# Side-chain changes in a minibinder against ribosomal protein bL25

The target was large ribosomal subunit protein bL25 from Azobacteroides pseudotrichonymphae genomovar. CFP2. The site lay across several of its strands and their neighbouring loops, and included a short stretch of helix. The binder was a helical miniprotein of 67 residues. All structures and binding effects described here were predicted, and none was measured.

Target sequence: MKTFQLKGFRRDFLGKKAVKAYRKESLIPCVLYGGNENVIHFNVFRENLRKLVYTPDVFIVNLCIEEKLYLSILKEIQFHPVNDEILHVDFLRIFKNKPVIIEIPVVLEGLAEGIKAGGKLCSEMRKLKVKGFYKDFPERLVINVENLELGKTIQVGKLSFDNLELLNAKDNVVASVKLTRTARSTVSQ

Starting binder: SEIERLYERARRIMKRGYKEGDYEEGWEAAKIYMREIGKLKGMSREEIVSEATEMFFKFAKEEEAKQ

This is the structural model for those sequences.
Amino acid sequence: MKTFQLKGFRRDFLGKKAVKAYRKESLIPCVLYGGNENVIHFNVFRENLRKLVYTPDVFIVNLCIEEKLYLSILKEIQFHPVNDEILHVDFLRIFKNKPVIIEIPVVLEGLAEGIKAGGKLCSEMRKLKVKGFYKDFPERLVINVENLELGKTIQVGKLSFDNLELLNAKDNVVASVKLTRTARSTVSQ
Amino acid sequence: SEIERLYERARRIMKRGYKEGDYEEGWEAAKIYMREIGKLKGMSREEIVSEATEMFFKFAKEEEAKQ
């Protein structure tokens, strides 16, 4: 799993007035929580946060605040409802020997049998929720669809990834091959 | 020089930590060498931490680009 390097600046002044002042200086208020330590309030430059937030990629964040590096993940983002600006970000501290829950992007690989038969491959879930240790997290969850036949699905319950626990409902559909209008015409003839 | 050798040791430890996913451990170990460099160069604590952070971030970006 790729890492993202992020420098944070500890925040001493809290509340709406202080937060508004930081945002004028292109600093976004953030928090770091997890483990047995108190919550750390900090700021990050907007430009650096945008590179972390506006991407399909999932990162382990090397968050440096003052004299310490915190290994973390992006947990929650608060967006402005109108202009989609980043208002606030929550980071969860992660540890070598403690499992954590994240969502990892899905990649469908191979030419499905159902496509050869005139169907259309549909990606029903773009990410899967997994529990595991950060060293075991891949950048992508690769699902081979070569044997996926026309009118068939791949459900979460049929998937297995080494050292990862899938948390989505087992009957959720991840990929399917659906009949197209062209394929329906061919079959009825 | 001793300073150059200390920088090389810090880089090697950061590289090992990065490759093994021991990012925090690699950082803490490398800081020991950075403190010794700071003593030899007369650097403040803030200067040592800033330089160690910049070096780690630069190294991490370089390693990501090789993948």

Each variant was compared with the template, meaning the best design up to that point. Changed residues always belong to the binder.

## Phe57Met

Phe57, on helix 3, rested against the target's Gln5, Leu6, Lys7 and Cys64. With methionine there, the design ranked far worse. It could not be placed reliably on the target, perhaps because a flexible chain covers this strand surface less well than a flat ring.

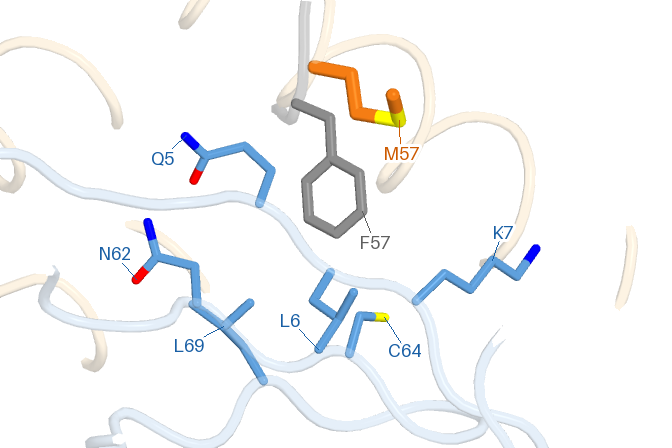
Phe57Met laid onto the earlier design's pose near target Gln5, Leu6, Lys7 and Cys64, with the old side chain gray, the new one orange and target residues blue. Throughout, dashed lines are the polar contacts of just the one model drawn; the text follows the consensus of the predictions, so the two can differ.

## Tyr23His and Glu24Arg

On helix 2, Tyr23 touched target Thr3 and Leu71, while Glu24 hydrogen-bonded to the Leu71 backbone and paired with target Arg93. The modelled interaction got much weaker, leaving no dependable binding geometry. Arginine facing Arg93 suggests charge repulsion, but the smaller ring at 23 may also have mattered.

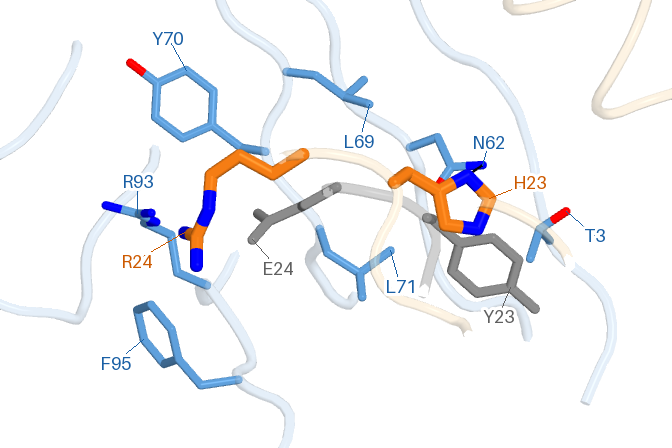
Tyr23His and Glu24Arg near target Thr3, Leu69, Leu71 and Arg93.

## Glu24Ile and Phe57Ile

Isoleucine replaced both the glutamate facing target Leu71 and Arg93 and the ring lying over target Gln5 to Lys7. This variant ranked far worse, and its placement was uncertain. Losing either the carboxylate or the aromatic surface could have been responsible.

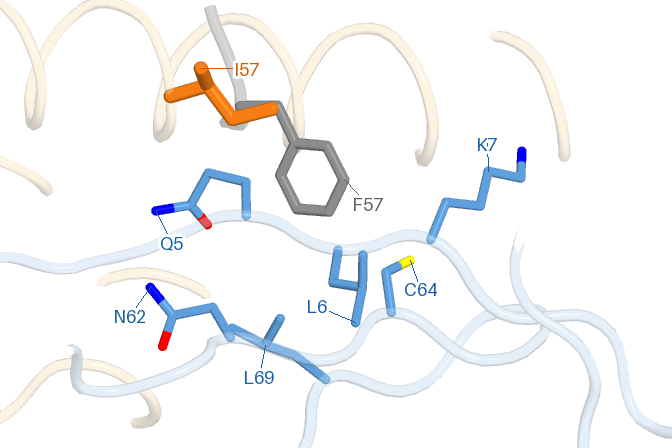
Phe57Ile beside target Gln5, Leu6, Lys7 and Cys64.

## Phe56Met

Phe56, on helix 3, lay against target Asn62 and Leu69. Methionine made the modelled interaction much weaker. No convincing arrangement of the complex emerged, which suggests that hydrophobicity without the ring's shape was not enough.

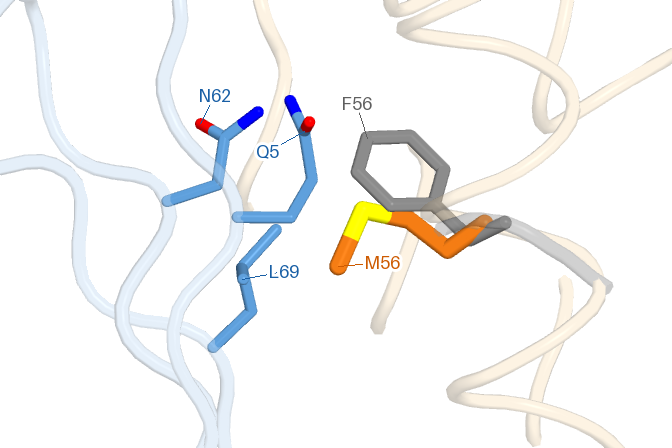
Phe56Met with target Gln5, Asn62 and Leu69.

## Tyr18Ile

Tyr18, on helix 1, formed a hydrogen bond with target Thr3. The isoleucine variant ranked far better and became the template.

Ile18 had no persistent contact with the target. Elsewhere, binder Tyr23 reached target Asn62 as Phe56 lost it, binder Trp27 hydrogen-bonded to the backbone of target Glu67, and binder Lys61 met target Gln5. Removing the bulky ring may have let the helices settle more favorably.

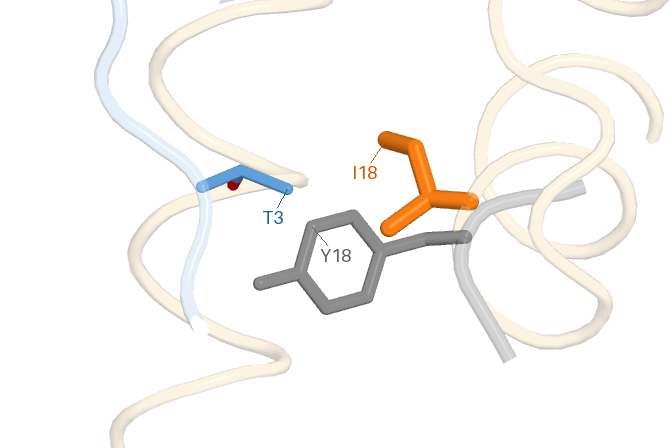
Tyr18Ile near target Thr3.

## Lys31Leu and Val49Ala

Both positions faced target Glu67: Lys31, on helix 2, hydrogen-bonded to its backbone, and Val49, on helix 3, leaned against it. The modelled interaction got stronger, and both changes were carried forward.

Leu31 only grazed Glu67, while Ala49 stayed in contact. Binder Trp27, Phe56 and Phe57 gained packing against target Glu67, Asn62 and Lys7, respectively. The pair may have made room for the target loop, though neither change was tested alone.

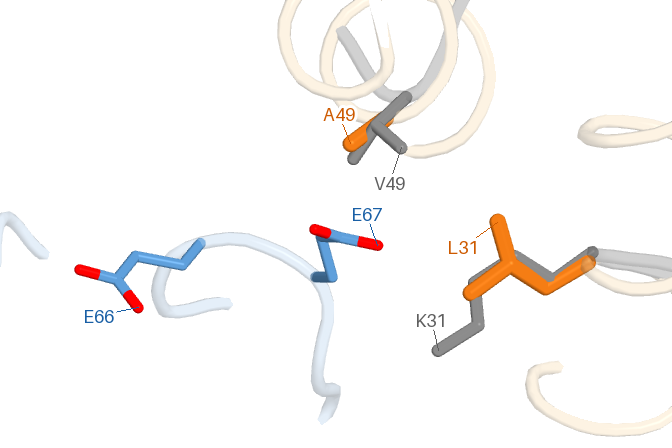
Lys31Leu and Val49Ala beside target Glu66 and Glu67.

## Phe57Tyr

This change added a hydroxyl to the ring covering target Gln5, Leu6, Lys7 and Cys64. The result ranked far worse. Tyr57 kept Gln5 and hydrogen-bonded to the Leu6 backbone, but its other packing disappeared, and binder Lys61 lost Gln5. Accommodating the hydroxyl probably displaced the ring.

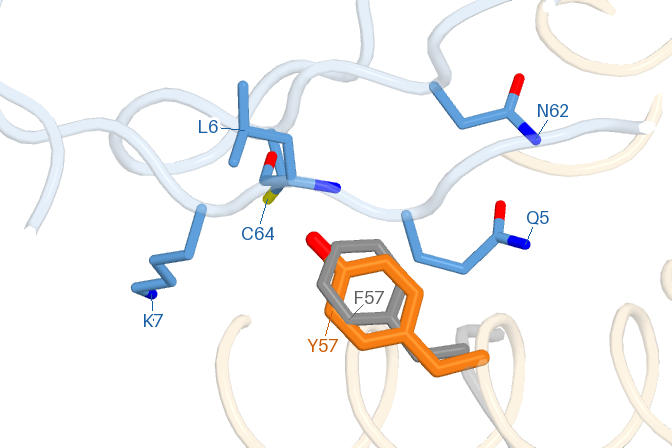
Phe57Tyr among target Gln5, Leu6, Lys7 and Cys64.

## Arg45Leu and Phe56Asn

Arg45, on helix 3, formed a salt bridge with target Glu67, and Phe56 contacted target Asn62 and Leu69. Replacing both left the modelled interaction much weaker.

Leu45 hardly reached Glu67, while Asn56 hydrogen-bonded to Asn62 and still touched Leu69. Binder Asp22 lost its salt bridge to target Lys135, and Tyr23 came away from target Thr3 and Tyr134. Given Phe56Met, the missing ring was the likelier cause, although this pair could not establish that.

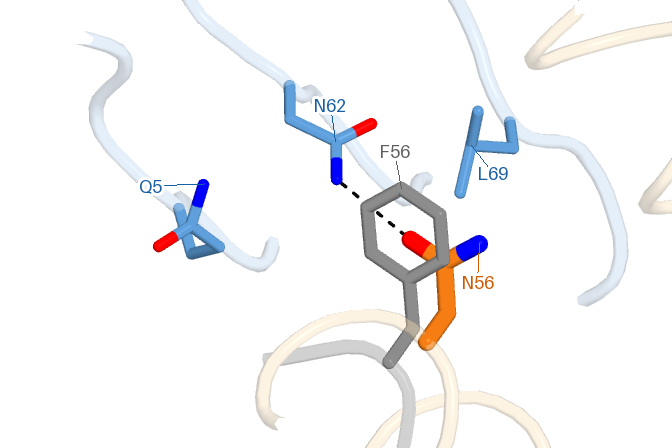
Phe56Asn facing target Gln5, Asn62 and Leu69.

## Glu24Leu

In the template, Glu24 lay along target Leu69 and Leu71, bonded to the Leu71 backbone and paired with target Arg93. Leucine ranked far worse. It preserved the packing but neither polar interaction, and binder Tyr23 and Trp27 also lost contacts. The carboxylate therefore seemed to hold helix 2 in position.

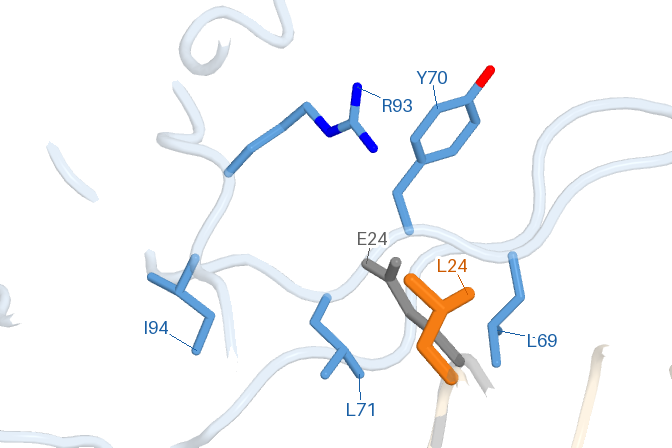
Glu24Leu with target Leu69, Leu71 and Arg93.

## Glu20Pro

At the end of helix 1, the backbone of Glu20 hydrogen-bonded to target Lys135. With proline, the modelled interaction became much weaker, and the binder had no well-defined position. Proline lacks an amide hydrogen and restricts the backbone, so it may have distorted this turn.

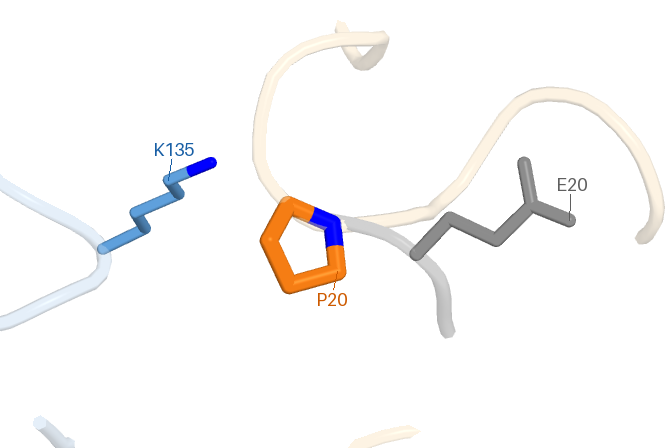
Glu20Pro near target Lys135.

## Glu64Asn

Glu64, late in helix 3, touched target Lys2 and hydrogen-bonded to both the backbone and side chain of target Thr3. The asparagine variant ranked better and became the template.

Asn64 kept the Lys2 contact and the backbone bond. Binder Glu25 gained a salt bridge to target Lys96, while Tyr23 lost target Asn62. A shorter side chain may have fitted better here, but the contacts did not clearly explain the gain.

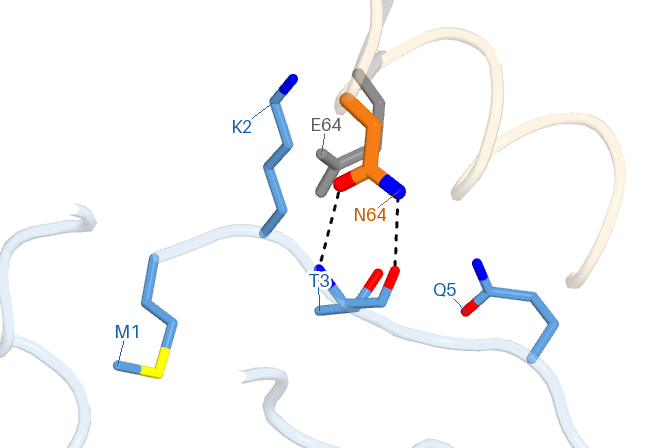
Glu64Asn beside target Met1, Lys2, Thr3 and Gln5.

## Gly21Glu

Gly21, in the loop after helix 1, made a backbone hydrogen bond to target Tyr134. Glutamate left the ranking about the same and was not kept. The bond survived, and added contact with target Lys135 brought no evident benefit.

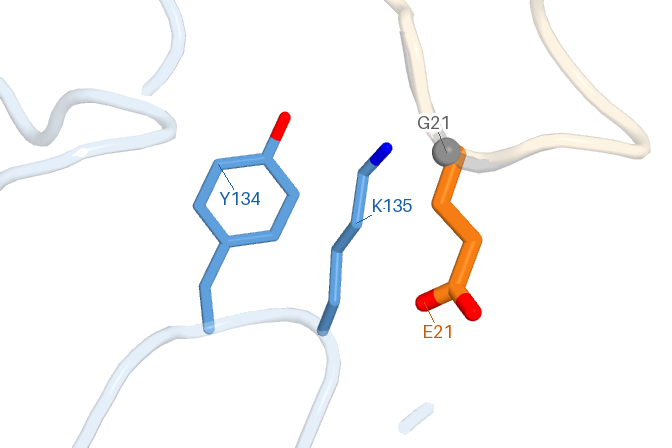
Gly21Glu near target Tyr134 and Lys135.

## Gly21Gln

The same glycine, bonded to target Tyr134, was changed to neutral glutamine. The modelled interaction was essentially unchanged, so the template stood. Gln21 made the same contacts as glutamate, suggesting that charge mattered little here.

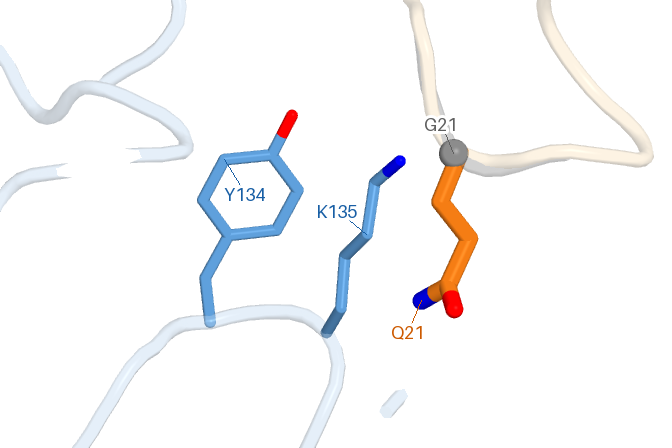
Gly21Gln near target Tyr134 and Lys135.

## Gly21Met and Arg45Lys

This variant altered the glycine next to target Tyr134 and the arginine paired with target Glu67. It ranked about level with the template, which was retained. Met21 kept the backbone bond and lay against target Tyr134 and Lys135, while Lys45 touched Glu67 without a salt bridge. The effects were either small or cancelled out.

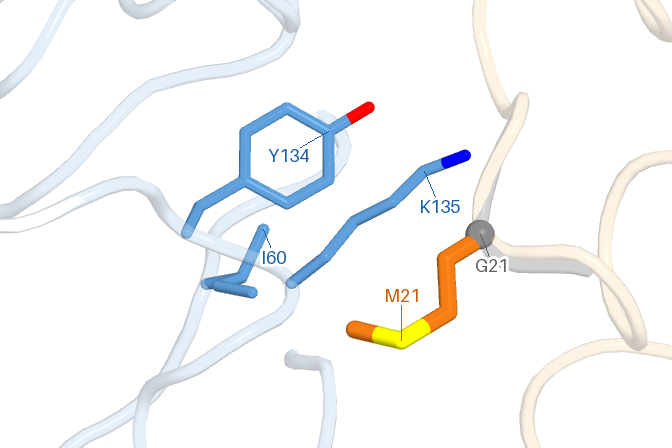
Gly21Met with target Ile60, Tyr134 and Lys135.

## Glu28Asp and Arg35Phe

On helix 2, Glu28 brushed target Lys68, and Arg35 formed a salt bridge with target Glu67. The modelled interaction held roughly steady, and neither change was kept.

Asp28 formed a salt bridge with Lys68. Phe35 and binder Leu31 settled against Glu67, while Arg45 lost its packing there. One ion pair may simply have been traded for another.

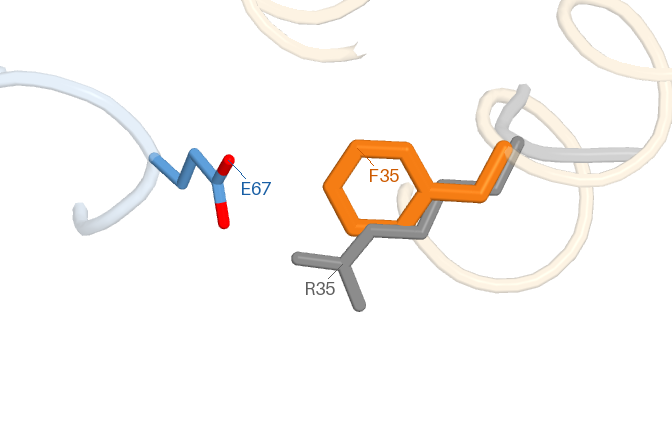
Arg35Phe beside target Glu67.

## Gly21Met and Arg45Leu

Methionine again replaced the glycine bonded to target Tyr134, and leucine replaced the arginine paired with target Glu67. The ranking hardly moved, and the template stayed.

Met21 contacted target Tyr134 and Lys135 as before, and Leu45 scarcely met Glu67. Tolerance of leucine here supported the inference that Phe56Asn caused the large drop in the Arg45Leu and Phe56Asn variant.

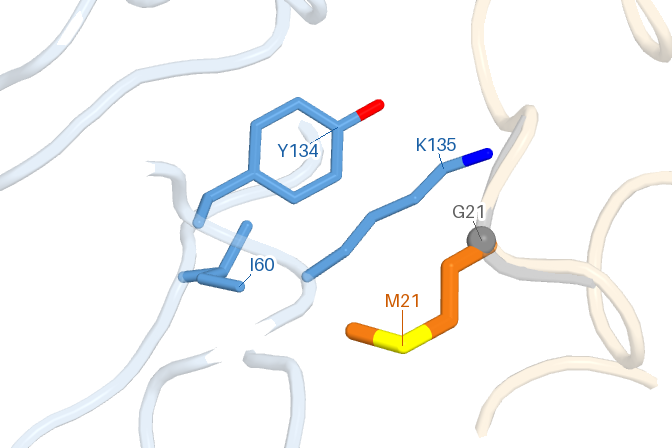
Gly21Met alongside target Ile60, Tyr134 and Lys135.

## The resulting design and what the target wants

The best design carried Tyr18Ile, Lys31Leu, Val49Ala and Glu64Asn, and it ranked far better than the start, with a confidently predicted interface.

Final binder: SEIERLYERARRIMKRGIKEGDYEEGWEAALIYMREIGKLKGMSREEIASEATEMFFKFAKEENAKQ

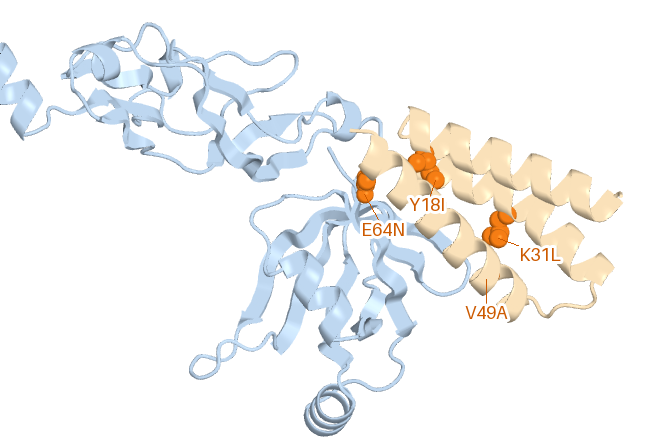
The whole final complex, with the target pale blue, the binder pale orange and side chains that differ from the start as orange spheres.

The predictions favored phenylalanine at binder positions 56 and 57, the first against target Asn62 and Leu69 and the second over target Gln5 to Lys7 and Cys64. They also favored glutamate at 24, which engaged both the target's Leu71 backbone and Arg93. Binder Tyr23 and Trp27 added aromatic packing, though neither was changed on its own.

Around this core, the preferred residues were isoleucine at 18, asparagine at 64, and leucine at 31 together with alanine at 49. Positions 21 and 45 accepted several side chains, and the paired change at 28 and 35 made little difference.

The predictions argued against methionine in place of either phenylalanine, a hydroxyl on ring 57, loss of the carboxylate at 24 and proline at 20. At the aromatic positions, a new hydrogen bond did not appear to make up for giving up phenylalanine's fit.